# Fitting a helical minibinder to a butterfly sulfurtransferase

How does a small protein hold a long, oily surface interrupted by polar groups? Nonpolar side chains need close-fitting partners, while polar ones must be compensated for any water they give up. This was the problem posed by the mitochondrial thiosulfate sulfurtransferase of swallowtail butterflies (Papilionidae), whose first residues formed a leucine-rich, largely helical stretch. The structures and binding effects described here were all computed rather than measured.

Target sequence: MSLRFFTRMILPNTINKLQMLNISAYNLNKTLPSLRTSSLNLPINTNQSRRLYSEDAKLQEMIVDCEYVKNATSNKNILIVDVREPDEVKEHGKIPNSINIPLGNVTTALNSLSEKEFEQMYGQKKPSEDNEIIFYCMIGKRSGMAQQNALSVGYKNAKNYVGSWTDWTSKIQ

Starting binder: SDEEKIEALEILIELLRQAAEMLRNYRRILREMRRRGYSEEVIRAVRRFIRPVREFYREVMRLFIMLARM

The 70-residue binder began with both of its helices against that stretch. Each variant made one replacement in the working design, the best binder up to that point, and was compared with it.

## Arg27Tyr

When the binder took on Arg27Tyr, its predicted engagement with the target was enhanced. The arginine, in the first helix, had no steady partner, whereas the tyrosine ring rested against target Ser152. The pose shifted, bringing binder Leu16, Leu23 and Tyr57 against target Ile63, Gln148 and Gly144, respectively. A flat, uncharged ring may have helped this face of the binder settle onto a further region of the target. The variant became the working design.

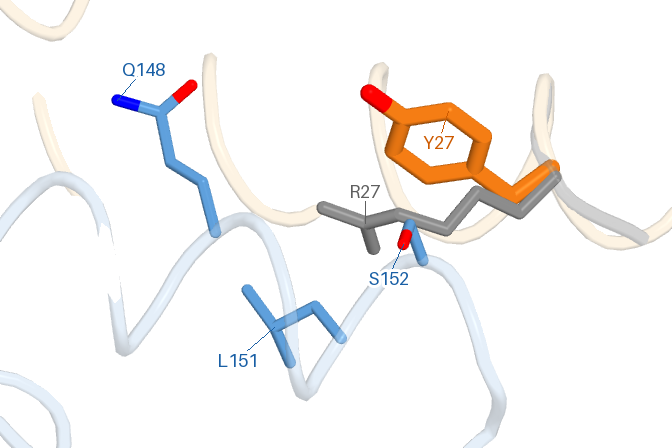
Arg27Tyr near target Gln148, Leu151 and Ser152, with the old binder laid onto the new pose, the old side chain gray, the new one orange and target residues blue. Here and below, any dashes link polar atoms that lie close in one sampled model; the discussion ignores those that don't recur across predictions.

## Arg36Ala

After Arg36Ala, the predicted affinity was lower. Arg36, at the end of the first helix, only grazed target Ser34, and alanine reached nothing consistently. Binder Ile13 gained a contact with target Leu59, but the variant was set aside. So faint a lost contact did not readily explain the result.

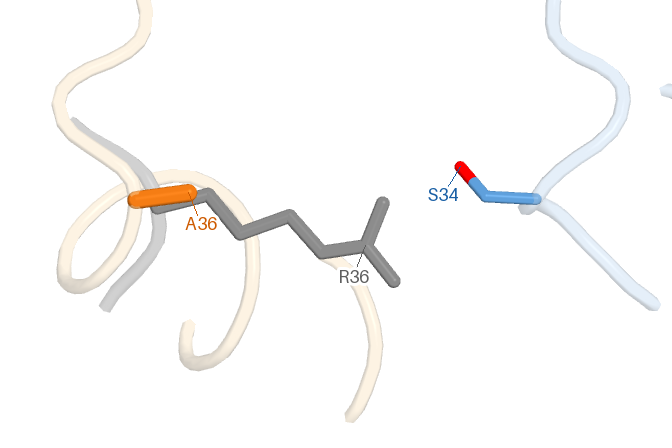
Arg36Ala beside target Ser34.

## Arg17Gln

Arg17Gln was flagged as probably binding more loosely than the working design. From the first helix, arginine had lain against target Tyr53 and Met62, and glutamine kept neither contact. Arginine offers a long hydrocarbon stem as well as a charge, and the shorter glutamine presumably lacked the reach. Arg17 stayed.

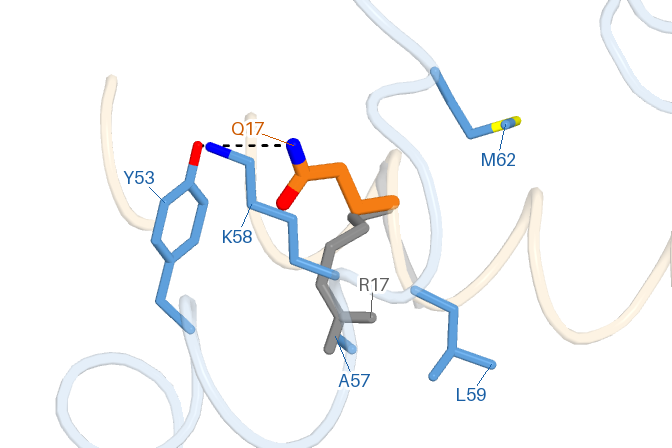
Arg17Gln with target Tyr53, Ala57, Lys58, Leu59 and Met62.

## Phe56Ile

With Phe56Ile in place, the binder was predicted to bind much worse. Phe56, in the second helix, had spread across target Thr14, Lys17, Leu18 and Leu21, and the variant could not be placed on the target with confidence. Isoleucine is also hydrophobic, but its compact, branched shape probably could not cover the same helical turns. The phenylalanine was retained.

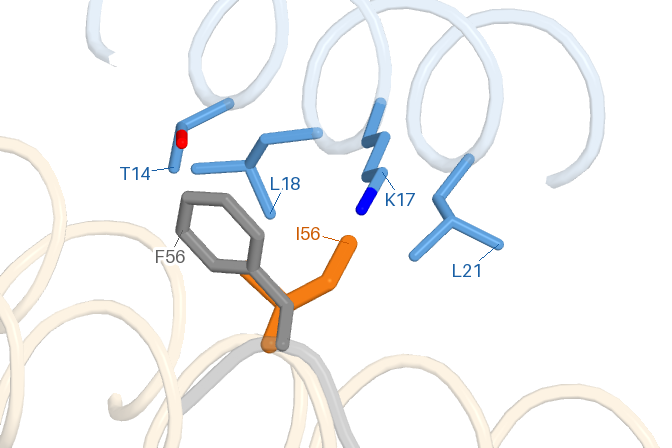
Phe56Ile with target Thr14, Lys17, Leu18 and Leu21.

## Ile11Thr

Once the binder carried Ile11Thr, its modelled engagement was impaired. Both side chains reached from the first helix to target Leu11 and Ile15, so the partners were unchanged. Threonine, however, is smaller and brings a hydroxyl that these oily neighbors cannot satisfy, which likely made the same contacts less rewarding. Isoleucine stayed.

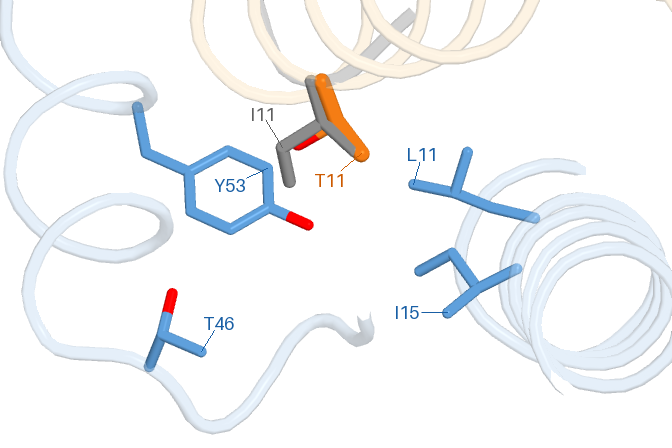
Ile11Thr with target Leu11, Ile15, Thr46 and Tyr53.

## Leu67Asp

After Leu67Asp, the computed affinity was far lower. Leucine, late in the second helix, had leaned on target Phe6, while the aspartate variant had no reliable bound arrangement. Stripping water from a carboxylate is costly, and the face of a phenyl ring offers little in return, a likely reason for the loss. The variant was discarded.

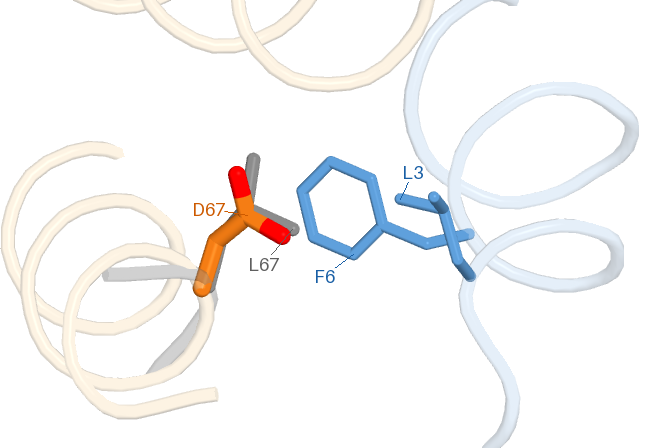
Leu67Asp near target Leu3 and Phe6, with the variant laid onto the earlier design's pose.

## Ala8Leu

Ala8Leu registered as a probable loosening of the complex. Alanine, early in the first helix, only brushed target Phe6, Thr7 and Leu11. Leucine met Phe6 more fully, but the pose moved, and binder Ile11, Leu12 and Leu15 lost contact with target Ile15, Leu11 and Leu18, respectively. The extra bulk seemed to gain a local contact at its neighbors' expense, and alanine was kept.

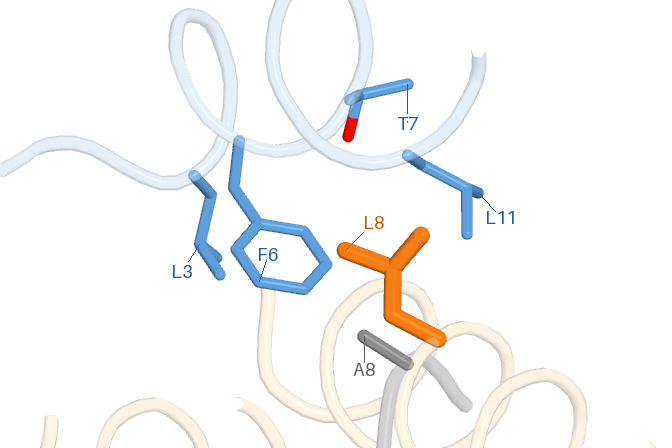
Ala8Leu with target Leu3, Phe6, Thr7 and Leu11.

## Phe64Tyr

With Phe64Tyr, the binder was expected to bind much better. Either ring reached from the second helix to target Val162, and no hydrogen bond appeared for the added hydroxyl. The gains lay elsewhere: binder Ile13 also met Val162, binder Arg24 reached target Lys156, and binder Arg31 formed a salt bridge with target Glu129. Tyrosine may have favored a closer overall fit, though its own contact did not explain so large a change. This became the working design.

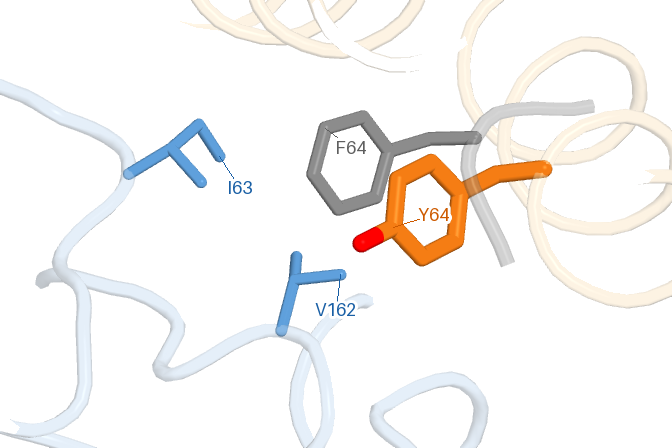
Phe64Tyr with target Ile63 and Val162.

## Ile29Ala

When Ile29Ala was introduced, engagement was predicted to strengthen. Isoleucine, in the first helix, had only skimmed target Leu35, and alanine had no regular partner. Binder Tyr26 gained a hydrogen bond to target Asn29, binder Arg28 met target Lys156, and binder Arg31 bonded to the backbone of target Val153, although binder Val46 left target Leu28. Trimming an underused side chain to helix-friendly alanine perhaps let its neighbors settle. Ala29 was carried forward alongside Tyr27 and Tyr64.

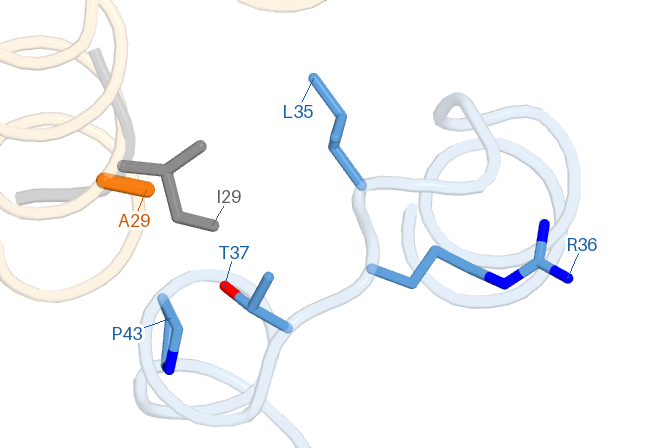
Ile29Ala with target Leu35, Arg36, Thr37 and Pro43.

## Tyr26Ala

After Tyr26Ala, the predicted affinity fell sharply. This first-helix tyrosine had covered target Ala25 and Leu28 while hydrogen-bonding to target Asn29; alanine merely grazed target Leu40. Some contacts formed elsewhere, but binder Arg28 and Arg31 lost their links to target Lys156, Glu129 and Val153. Unlike Ile29, Tyr26 apparently earned its bulk by serving both nonpolar and polar partners, and it was retained.

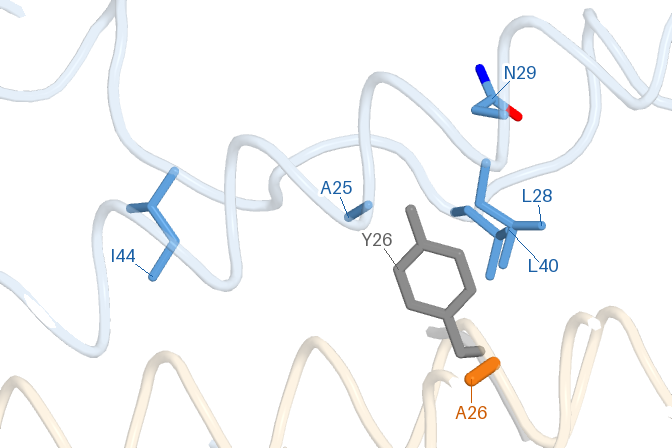
Tyr26Ala with target Ala25, Leu28, Asn29, Leu40 and Ile44.

## Arg58His

Arg58His was flagged as likely to bind far more loosely. Arginine, in the second helix, had made only glancing contact with target Gln148. Histidine settled against target Met145, while a salt bridge between binder Arg17 and target Glu61 disappeared. The stiffer, mostly neutral ring may have disturbed the wider fit, but the local contacts left the size of the drop unexplained. Arg58 stayed.

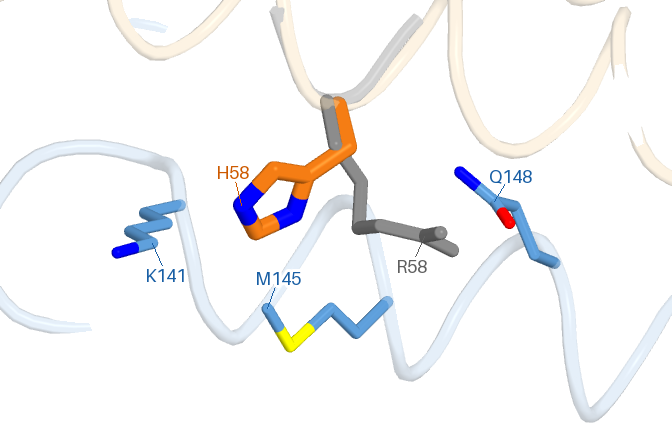
Arg58His with target Lys141, Met145 and Gln148.

## Tyr64Ile

With Tyr64Ile, the binder was modelled as binding much worse. Isoleucine failed to hold target Val162, and the pose shifted. Binder Ile13 came away from target Ile63 and Val162, and binder Arg17 lost its salt bridge to target Glu61. Both phenylalanine and tyrosine had reached Val162, suggesting that an aromatic ring supplied the necessary length. Tyrosine remained the preferred choice.

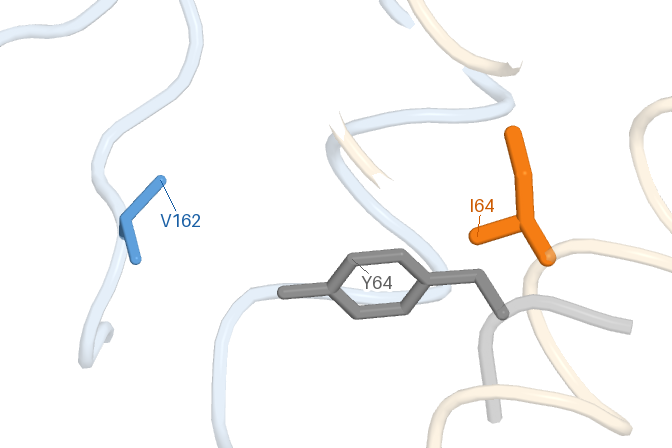
Tyr64Ile beside target Val162.

## Met22Gln

When the binder took on Met22Gln, its computed engagement weakened. Methionine, midway along the first helix, had nestled against target Leu21 and Asn22. Glutamine hydrogen-bonded to Asn22 and touched target Leu42, but left Leu21. Other contacts rearranged, with the bond from binder Tyr26 to target Asn29 among the losses. A new hydrogen bond probably did not repay the lost nonpolar fit, and methionine was kept.

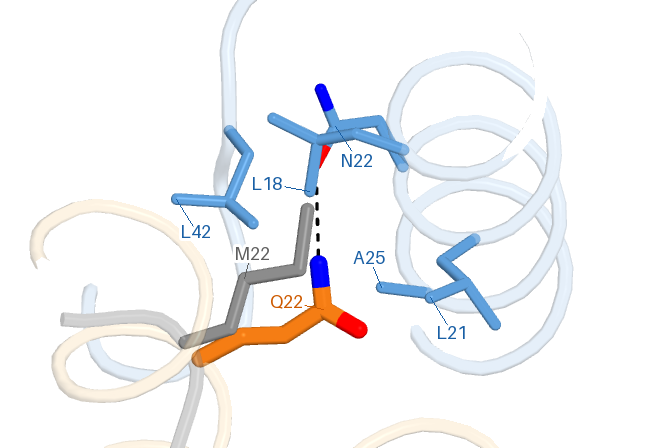
Met22Gln with target Leu18, Leu21, Asn22, Ala25 and Leu42.

## Arg31Ser

After Arg31Ser, the predicted affinity was about the same. Arginine, late in the first helix, had paired with target Glu129, bonded to the backbone of target Val153 and touched target Gly154. Serine kept none of this. Such polar contacts may yield little net gain when they compete with water and immobilize a flexible side chain. With no clear advantage to serine, the working design kept Arg31.

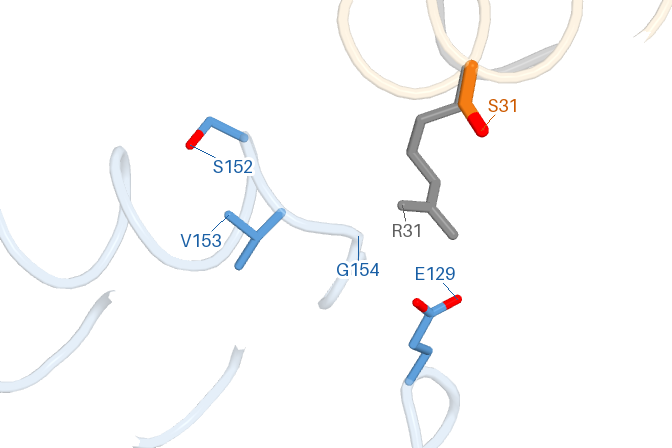
Arg31Ser with target Glu129, Ser152, Val153 and Gly154.

## Ala8Gln

Ala8Gln was marked as a probable large loss of binding. Where alanine had lightly touched target Thr7 and Leu11, glutamine pressed against both, reached target Phe6 and hydrogen-bonded to Thr7. Binder Glu4 and Met70 gained contacts nearby, but distant binder Arg28 and Arg31 lost theirs with target Lys156, Val153 and Gly154. As with leucine here, a larger side chain seemed to compromise the fit elsewhere. Alanine again stayed.

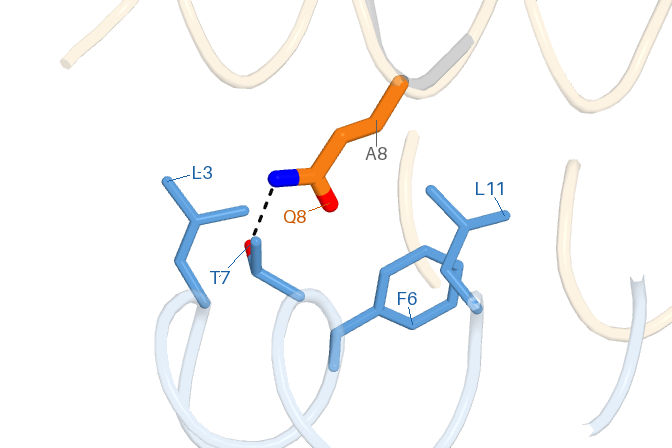
Ala8Gln with target Leu3, Phe6, Thr7 and Leu11, with the old binder laid onto the new pose.

## Leu15Phe

With Leu15Phe, the binder was expected to bind about equally well. The ring met the same target residues as the first-helix leucine: Thr14, Ile15 and Leu18. Binder Pro52 gained a contact, while binder Ile11, Tyr38 and Leu63 each gave up a partner. The patch appeared to accept either hydrophobic shape without rewarding extra size, so leucine was retained.

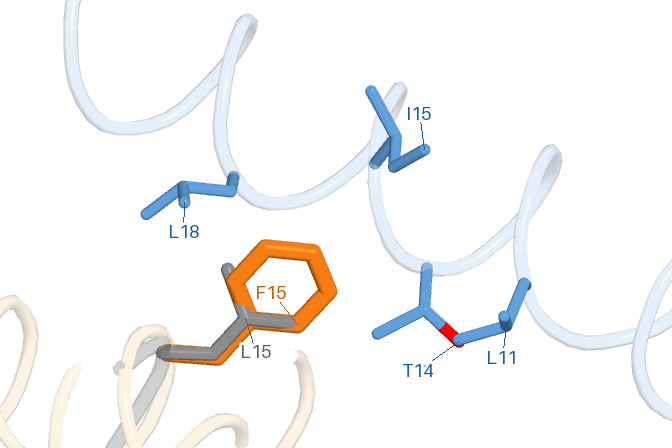
Leu15Phe with target Leu11, Thr14, Ile15 and Leu18.

## Met70Ala

When the binder carried Met70Ala, its predicted engagement was severely impaired. The terminal methionine, just beyond the second helix, had lain against target Met1, Ser2 and Phe6, none of which alanine held. The pose shifted, and binder Arg17, Arg28 and Arg31 lost links to target Glu61, Lys156 and Val153, respectively. The long, flexible side chain had plausibly secured this end of the interface, and it was kept.

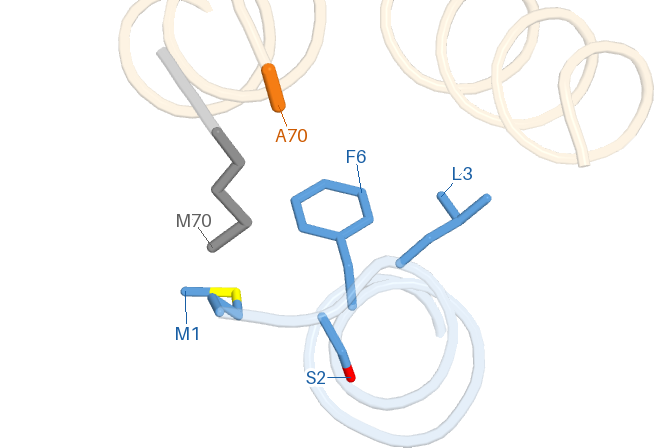
Met70Ala with target Met1, Ser2, Leu3 and Phe6.

## What this target wants from a binder

The best design combined Arg27Tyr, Phe64Tyr and Ile29Ala. It was predicted to bind far better than the starting binder, with a confidently modelled interface.

Final binder: SDEEKIEALEILIELLRQAAEMLRNYYRALREMRRRGYSEEVIRAVRRFIRPVREFYREVMRLYIMLARM

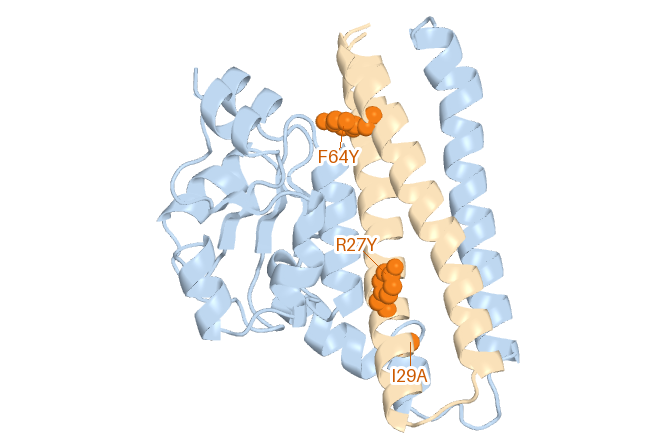
The whole final complex, with the target pale blue, the binder pale orange and the side chains that differ from the start as orange spheres.

The predictions favored a continuous nonpolar cover for the target's leucine-rich stretch. In the binder, that meant Leu67 and the long Met70 beside target Phe6, hydrophobic Ile11 against target Leu11 and Ile15, and leucine or phenylalanine at position 15. Farther along, they favored the broad ring of binder Phe56 and the flexible Met22 around target Leu21, followed by binder Tyr26, which combined packing with a hydrogen bond to target Asn29.

A second surface, including target Ile63, Gln148, Ser152 and Val162, favored tyrosines at binder positions 27 and 64. Arginine was preferred at binder positions 17, 36 and 58, though the reasons for the latter two were unclear, while binder Arg31 appeared dispensable despite its salt bridge. Binder positions 8 and 29 did best with alanine.

The predictions argued against polar groups on the oily patches, isoleucine in place of well-seated rings, shortening binder residues 26 or 70, and added bulk at binder position 8. They favored side chains that suited the fit of the whole interface over those that merely added a local contact.